How can an antibody grip a surface where greasy and charged side chains sit side by side? This site on the UPF0434 protein IP84_16535, from Pseudomonadota, mixed leucines, isoleucines and valines with acids and bases. Covering the former sheds water profitably, but covering the latter is costly without a polar partner.

The target sequence was: MTYFWSASVDPKLLDVLVCPVTKGKLVLDRDAAELISVQAKLAFPIRDGIPCMLVSEARSLDAHAPGPTDTPKE

The starting antibody Fv was: VH: EVQLVESGGGLVQPDGSLRLSCAVSGYTFNSKSSINWIRQTPGKGLEWVASVRWNGNTFYNPSVKGRITISRDGSKNTFYLQMNSLRAEDTAVYYCAKRRPFFFDSNRAVWGQGTLVTVSS VL: DIQLTQSPSSLSASVGDRVTITCRASKSLSDFVSDLLNWYQQKPGRAPKLLIYAADNLNSGVPSRFSGSGSGTHFTLTISSLQPEDFATYYCQQSYEYPYTFGQGTKVEIK

Modelled complex:
Amino acid sequence: MTYFWSASVDPKLLDVLVCPVTKGKLVLDRDAAELISVQAKLAFPIRDGIPCMLVSEARSLDAHAPGPTDTPKE
Amino acid sequence: EVQLVESGGGLVQPDGSLRLSCAVSGYTFNSKSSINWIRQTPGKGLEWVASVRWNGNTFYNPSVKGRITISRDGSKNTFYLQMNSLRAEDTAVYYCAKRRPFFFDSNRAVWGQGTLVTVSS
Amino acid sequence: DIQLTQSPSSLSASVGDRVTITCRASKSLSDFVSDLLNWYQQKPGRAPKLLIYAADNLNSGVPSRFSGSGSGTHFTLTISSLQPEDFATYYCQQSYEYPYTFGQGTKVEIK
Repeated sequence: MTYFWSASVDPKLLDVLVCPVTKGKLVLDRDAAELISVQAKLAFPIRDGIPCMLVSEARSLDAHAPGPTDTPKE
Repeated sequence: EVQLVESGGGLVQPDGSLRLSCAVSGYTFNSKSSINWIRQTPGKGLEWVASVRWNGNTFYNPSVKGRITISRDGSKNTFYLQMNSLRAEDTAVYYCAKRRPFFFDSNRAVWGQGTLVTVSS
Repeated sequence: DIQLTQSPSSLSASVGDRVTITCRASKSLSDFVSDLLNWYQQKPGRAPKLLIYAADNLNSGVPSRFSGSGSGTHFTLTISSLQPEDFATYYCQQSYEYPYTFGQGTKVEIK
């Protein structure tokens, strides 16, 4: 499976892309199409090759936090 | 704590079939993780075999294409590797692993103990 | 398929030594903001254990003497002061594209 989303993102945006909460670096989860802030325990979605860097859109990675679930497809 | 236990290994004749099981305790799909099968031999080292993702999608190494199927037992935390048309090169220790290559203590990458499959020549 | 070649294939070292292992990829593993290469440790008779993910991120619970570096096609695992429990085989593994592949391993032995 090949991603093409990196070709649709302006390369200059990659140089400044940081967690909006911690200002720390992000780690790509290619399978989930997410940018992970390890320190904030947040996963920011990438939609159509465009990162959504809004905390309100992020999935919580905290094991004990309420939030969206990994509900399997029917 | 997540734990994985493989079972179902053993001695099988060439062109035979075998179903491996991976019992996962403490697992939830609340973190977009996957279950993976990896095998190990002295000659080929570590080789990824198959994955099933949180959304049900499956992926296979071309080296096992058409002979191996990964599946899950309904809503249970048991995963299977069905292996058909077995060959001598399939002889290996087979591991299942919950793969999250990033972090977090409650859902970190965990491997089972492995189960040995021997295909007699 | 992406080939990963580790160097050296084996080494002998003493407790307290600084150890460096390299992994070379047949194509760049960079995607977006990450380099998609992981490092595993394996002791005889045991399953591999994740040490480093995305080139330079230390997995939770792994001692700080382990570190990863590199990008693109060249990656390094460093053990700053080798301990008795560090004698093992180390593997790099790429998660850039299917099929995921592993390096051939580097065996670290006591001198």

Every structure and outcome here came from computation, and no affinity was measured. Numbering runs sequentially along each chain. Binder residues are marked VH or VL, and all others belong to the target. Each round made swaps in the incumbent, the best design so far, initially the starting Fv.

## Round 1

The opening swaps were VH Lys32His, VH Arg100Tyr, VH Phe102Ala and VL Tyr100Lys. VH Lys32 had formed a salt bridge with Glu34, VH Arg100 lay near Arg59, VH Phe102 rested on Asp29 and Ile36, and VL Tyr100 hydrogen-bonded to target Asp31.

Predicted binding was weaker, with no reliable pose. Giving up both a charge pair and an aromatic contact may have been too costly.

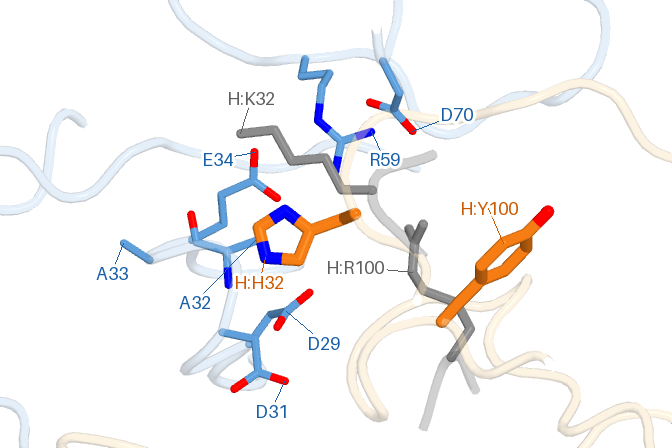
VH Lys32His and VH Arg100Tyr are shown near Asp29, Glu34 and Arg59, with old side chains gray, new ones orange and target residues blue. Only one of the repeated predictions is pictured each time, with dashes for its possible hydrogen bonds; the discussion ignores those that don't recur across predictions.

## Round 2

Next came VH Trp54Tyr, VH Phe103Thr, VL Asp31Glu and VL Asn57Ile. VH Trp54 had no steady partner, while VH Phe103 covered Ile36, Val38 and Leu61. VL Asp31 paired with Arg30, and VL Asn57 hydrogen-bonded to Lys25.

The variant was predicted to bind worse and could not be placed confidently. Threonine was perhaps too small and polar for that hydrophobic patch.

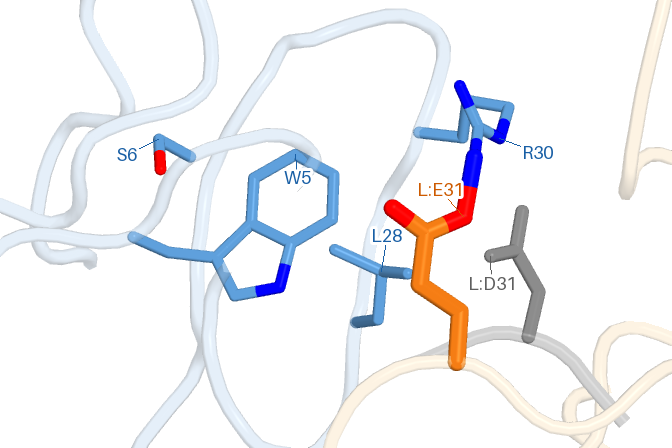
VL Asp31Glu is shown with Leu28 and Arg30.

## Round 3

This round combined VH Phe29Ile, VH Trp54Tyr, VL Ser30Tyr and VL Asp31Tyr. Of the old residues, only VH Phe29, on Pro72, and VL Asp31, on Leu28 and Arg30, made steady contact.

Predicted binding was reduced, and the pose became uncertain. One possible cause was that tyrosine could not balance the charge of Arg30.

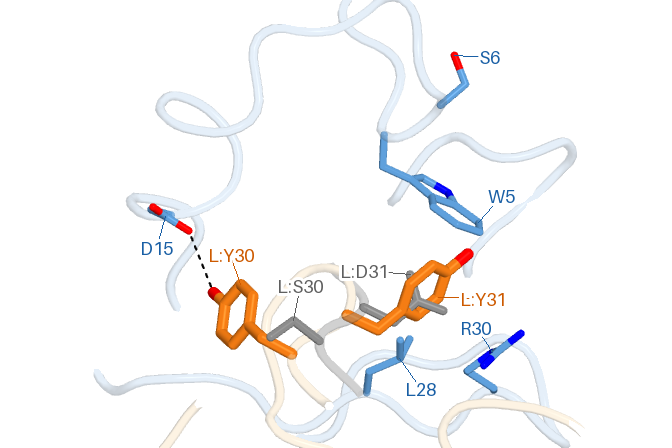
VL Asp31Tyr and VL Ser30Tyr appear near Trp5, Leu28 and Arg30.

## Round 4

The swaps were VH Arg53Lys, VH Phe102Tyr, VL Asn57Lys and VL Tyr96Phe. The original residues met target Asp31, Ile36, Lys25 and Arg30, respectively.

Predicted binding was far weaker, leaving no trustworthy structure. VL Lys57 may have repelled Lys25, and lysine at VH 53 lacked arginine's broad hydrogen-bonding head.

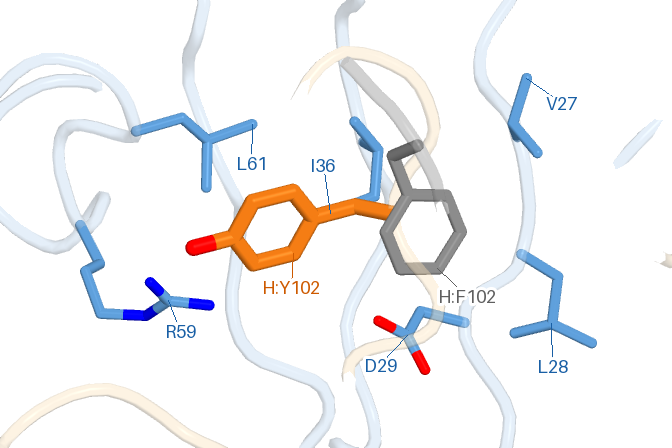
VH Phe102Tyr is drawn beside Asp29, Ile36 and Leu61.

## Round 5

VH Phe29Val, VH Lys32Asn, VH Arg100Tyr and VL Asn57Tyr went in together. The old side chains had lain by Pro72, Glu34, Arg59 and Lys25, in that order.

The set was expected to hurt badly, and no dependable pose emerged. As in round 1, Glu34 lost its positive partner, a plausible contributor.

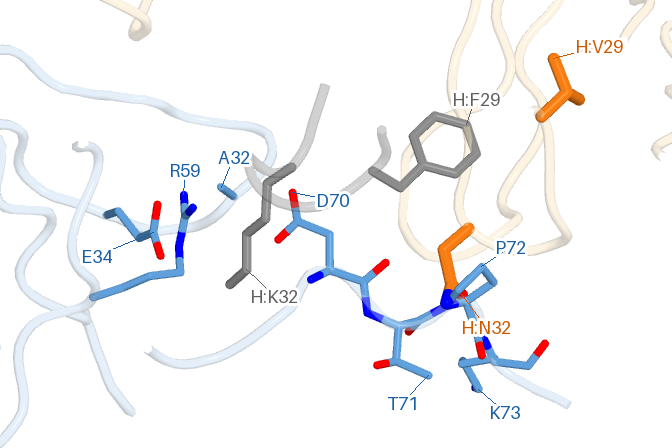
VH Lys32Asn and VH Phe29Val are shown with Glu34, Asp70 and Pro72.

## Round 6

Tryptophan entered through VH Arg53Trp and VL Phe32Trp. VH Arg53 had paired with target Asp31, while VL Phe32 nestled among Val9, Leu14, Leu28, Ile46 and Pro51.

This design was predicted to bind much worse, with its placement unresolved. The larger ring may have crowded the pocket, although the lost charge could equally have been responsible.

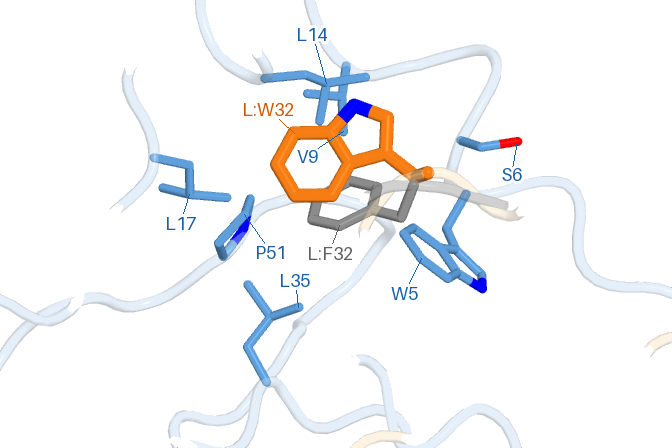
VL Phe32Trp appears among Val9, Leu14, Leu17 and Pro51.

## Round 7

Here the swaps were VH Phe29Lys, VH Asn30Arg, VL Phe32Val and VL Leu36Met. The VH residues had touched Pro72 and Asp70, VL Phe32 occupied the hydrophobic pocket, and VL Leu36 leaned on Arg30.

Predicted binding was reduced, and the model found no convincing arrangement. Valine probably left the pocket underfilled.

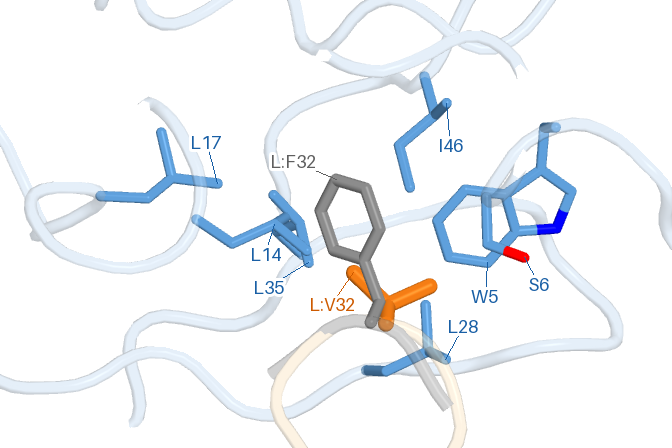
VL Phe32Val is drawn with Leu14, Leu28 and Ile46.

## Round 8

This round tried VH Asn30Tyr, VH Phe59Tyr and VH Phe103Gln. VH Asn30 had a backbone hydrogen bond to Asp70, VH Phe59 had no steady contact, and VH Phe103 lay over Ile36, Val38 and Leu61.

Much weaker binding was predicted, without a credible pose. Glutamine, like threonine earlier, may have suited those nonpolar neighbors poorly.

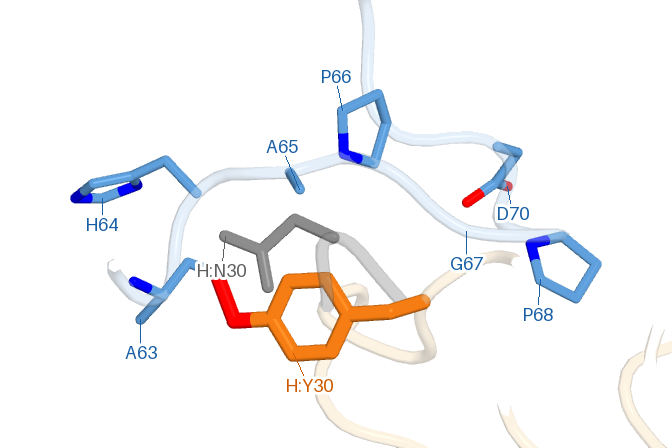
VH Asn30Tyr is shown near Pro66, Gly67 and Asp70.

## Round 9

VH Phe29His, VH Phe59Leu and VH Arg100Ile followed. These replaced a ring on Pro72, a residue without a steady partner, and a positive charge near Arg59.

Predicted binding was essentially unchanged, so the incumbent stayed. None of the new side chains made lasting contact. The pose shifted, with VH Arg99 pairing with Asp29 and VH Phe104 bonding backbone to backbone with Leu61, perhaps offsetting contacts lost near Asp70 and Pro72.

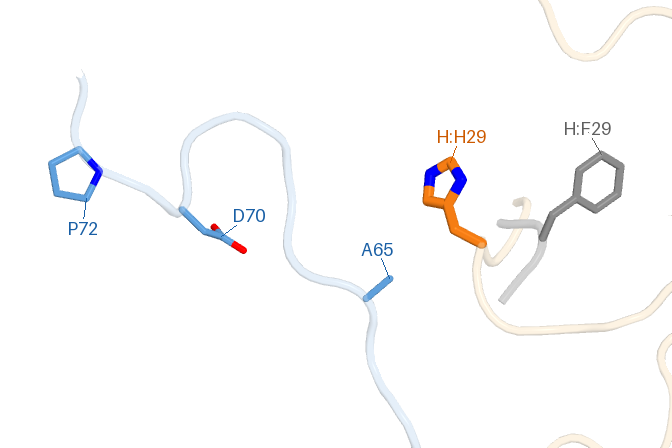
VH Phe29His appears with Ala65, Asp70 and Pro72.

## Round 10

The next set was VH Lys32Gly, VH Ser106Tyr and VL Tyr96Ser. VH Lys32 had reached Ala32, Glu34, Arg59 and Asp70, VH Ser106 had no regular partner, and VL Tyr96 lay against Arg30.

Predicted binding fell sharply, and the docking was unreliable. Shrinking the lysine and tyrosine plausibly removed support from Glu34 and Arg30 at once.

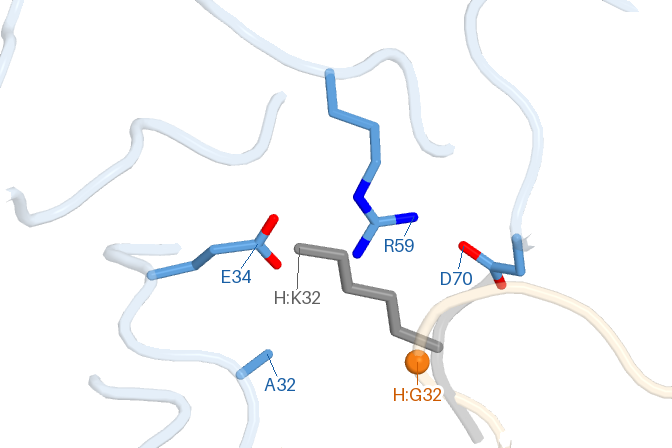
VH Lys32Gly is drawn near Ala32, Glu34, Arg59 and Asp70.

## Round 11

VH Arg53Lys and VH Phe102Tyr returned, joined by VH Phe103Leu and VL Leu36Lys. The arginine had paired with target Asp31, both phenylalanines touched Ile36, and the leucine met Arg30.

The result was far weaker predicted binding and no settled pose. VL Lys36 may have repelled Arg30, though the swaps shared with round 4 were also suspects.

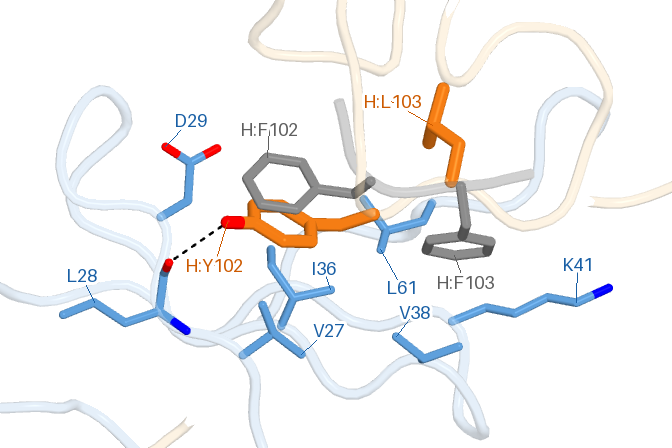
VH Phe102Tyr and VH Phe103Leu are shown with Ile36, Val38 and Leu61.

## Round 12

This round made VL Asp31Glu, VL Phe32Tyr and VL Asn57Phe. The old residues had supplied the Arg30 salt bridge, the pocket-filling ring and the Lys25 hydrogen bond.

Predicted binding was stronger, and this became the incumbent. In a shifted pose, VL Glu31 kept the salt bridge. VL Tyr32 added Leu17 and Leu35 as neighbors and hydrogen-bonded to the Gly49 backbone, while VL Phe57 spread over Lys25, Val27 and Val38. A satisfied hydroxyl and wider nonpolar coverage probably both helped, though neither was tested alone.

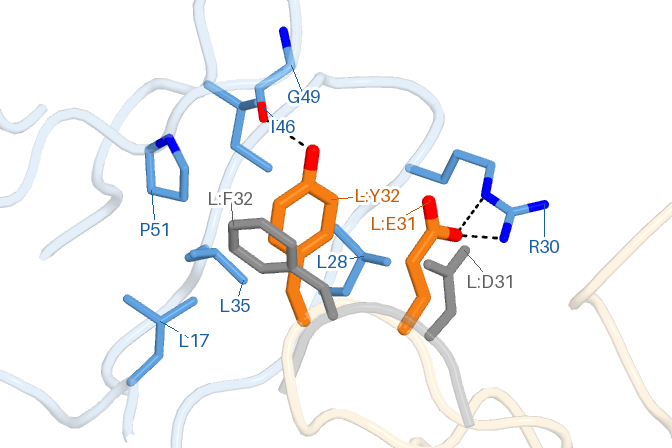
VL Phe32Tyr and VL Asp31Glu appear with Leu17, Leu28, Arg30 and Gly49.

## Round 13

The swaps were VH Ser31Glu, VH Pro101Arg, VL Glu31Ala and VL Asp35Ala. VL Glu31 had held Leu28 and Arg30, while VH Ser31, VH Pro101 and VL Asp35 only grazed Asp70, Asp29 and Lys25, respectively.

The variant was predicted to bind worse. The pose moved, VL Ala31 made no steady contact, and VH Arg101 sat near Arg59. Losing an attraction while adding a repulsion was the likely cost.

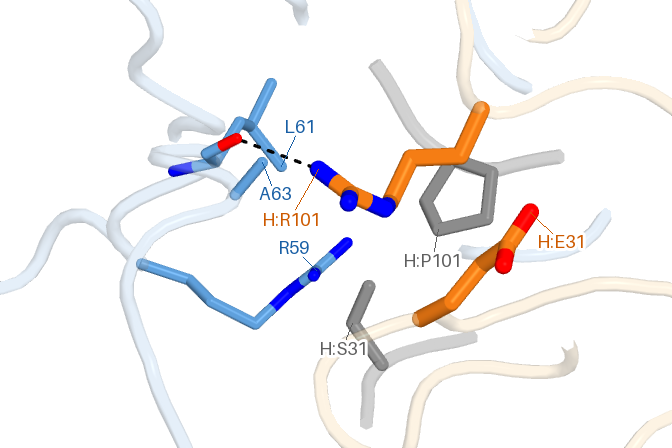
VH Pro101Arg and VH Ser31Glu are drawn near Arg59, Leu61 and Ala63.

## Round 14

VH Tyr27Leu, VH Phe29Tyr, VH Arg99Thr and VL Leu36Met came next. VH Tyr27 had no steady partner, and VH Phe29 skimmed the target's tail. VH Arg99 now paired with target Asp29 and Asp31, and VL Leu36 touched Leu28.

Predicted binding was reduced. VH Thr99 lost those salt bridges, but as the pose shifted VH Arg100 picked up Asp29, and VL Met36 reached both Leu28 and Arg30. The contacts offered no clear explanation.

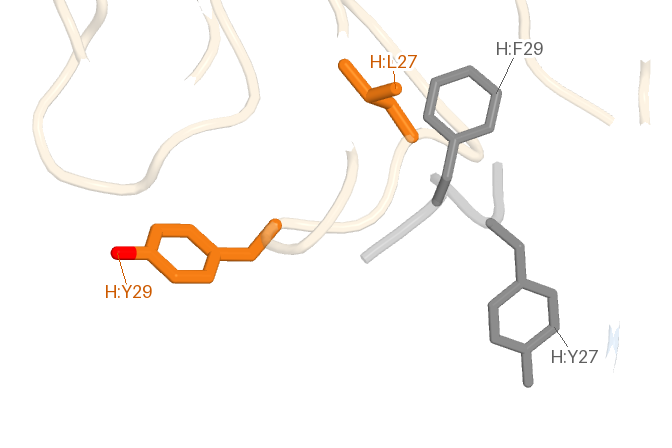
VH Phe29Tyr and VH Tyr27Leu are shown, with no target residue close enough to draw.

## Round 15

This set comprised VH Ser31Leu, VH Ser33Asp, VH Phe104His and VL Ala54Glu. The serines made little or no contact. VH Phe104 lay on Lys41 and shared a backbone hydrogen bond with Leu61, while VL Ala54 sat against Val27.

These swaps were expected to hurt severely, and the complex could not be modelled confidently. Pressing a larger, charged glutamate against Val27 was one likely problem.

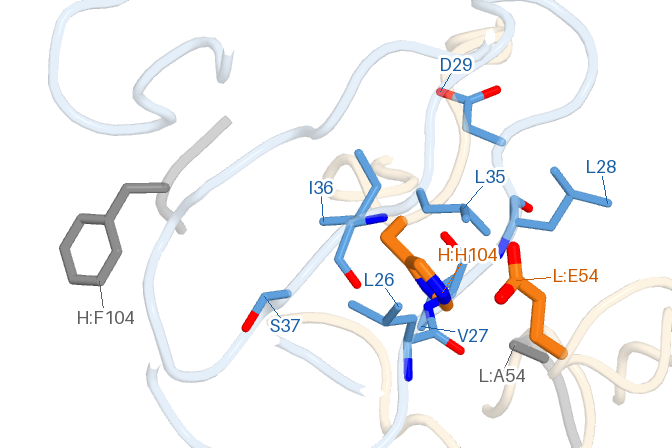
VH Phe104His and VL Ala54Glu appear with Val27, Asp29 and Ile36.

## Round 16

VH Ser31Asp was paired with VH Arg99Leu. The serine had brushed Asp70, and the arginine had bridged target Asp29 and Asp31.

Predicted binding improved, and both swaps were carried forward. VH Asp31 lightly touched Arg59, VH Leu99 had no steady contact, and VH Arg100 took over Asp29. Less crowding of positive charge may have helped, but round 14 had a similar handover and fared worse, so the cause remained uncertain.

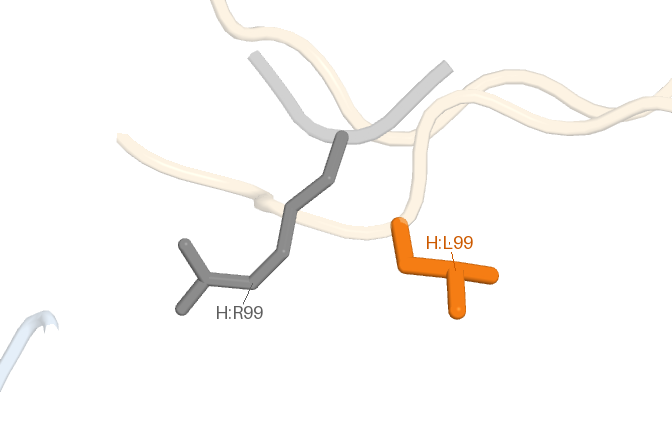
VH Arg99Leu is shown, with no target residue within drawing range.

## Round 17

The swaps were VH Ile35Val, VL Tyr53Phe, VL Glu97Asp and VL Tyr100Arg. VH Ile35 had no steady target contact, and framework residue VL Tyr53 covered Val27 and Val38. VL Glu97 grazed Arg30, while VL Tyr100 hydrogen-bonded to target Asp31.

This design was predicted to bind better and replaced the incumbent. VL Arg100 formed a salt bridge with target Asp31, and the other positions kept their contact patterns. That charge pair was a plausible source of the gain, although round 1's lysine here had been part of a losing set.

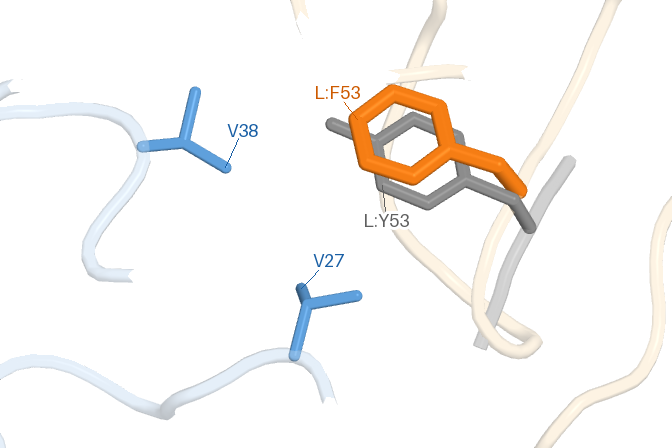
VL Tyr53Phe is drawn against Val27 and Val38.

## Round 18

VH Tyr27Gln was combined with VL Glu31Gly. The tyrosine had skimmed the tail from Ala65 to Asp70, and the glutamate had engaged Leu28 and Arg30.

Predicted binding was much weaker. Neither replacement made steady contact, and in the shifted pose VL Tyr32 lost Leu17, Ile46 and its Gly49 hydrogen bond. The acid may have helped hold its neighbor in the pocket, with glycine loosening the loop further.

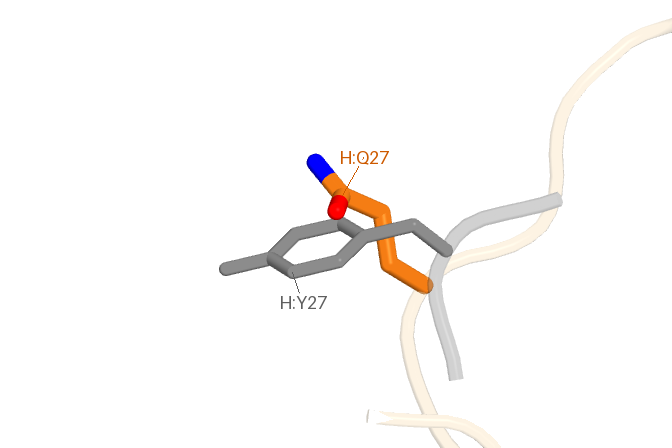
VH Tyr27Gln is shown, with no target residue near enough to include.

## What the target wanted

The best design came from round 17 and also carried the swaps of rounds 12 and 16. It had a confidently modelled interface and was predicted to bind far better than the start.

Its sequence was: VH: EVQLVESGGGLVQPDGSLRLSCAVSGYTFNDKSSVNWIRQTPGKGLEWVASVRWNGNTFYNPSVKGRITISRDGSKNTFYLQMNSLRAEDTAVYYCAKLRPFFFDSNRAVWGQGTLVTVSS VL: DIQLTQSPSSLSASVGDRVTITCRASKSLSEYVSDLLNWYQQKPGRAPKLLIFAADFLNSGVPSRFSGSGSGTHFTLTISSLQPEDFATYYCQQSYDYPRTFGQGTKVEIK

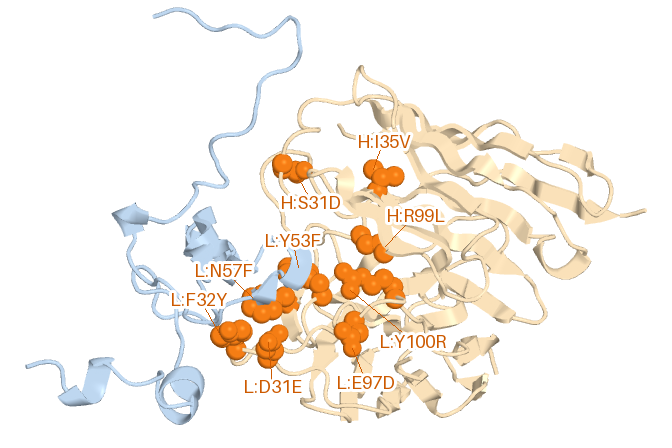
The final complex is shown with the target pale blue, the binder pale orange and side chains that differ from the start as orange spheres.

The predictions favored an aromatic anchor at VL 32, with tyrosine filling the pocket around Leu14, Leu17, Leu28, Ile46 and Pro51 while bonding to Gly49. Nonpolar cover came from VL Phe53, VL Ala54 and VL Phe57 around Val27, VH Phe102 on Ile36, and VH Phe104 on Leu61. VL Ser34 hydrogen-bonded to the Leu28 backbone, and VL Leu36 and VL Tyr96 cushioned Arg30.

They also favored matched charges. Acids at VL 31 and VL 56 met Arg30 and Lys25. VH Arg53 and VL Arg100 met target Asp31, VH Arg100 met Asp29, and VH Lys32 met Glu34.

Since swaps always came in groups, the warnings were inferences. The predictions argued against tryptophan or valine at VL 32, removing the VL 31 acid, or replacing VH Lys32, VH Arg53, VH Phe102 or VH Phe103. They likewise disfavored charge against Val27 and extra positive groups beside Lys25, Arg30 or Arg59.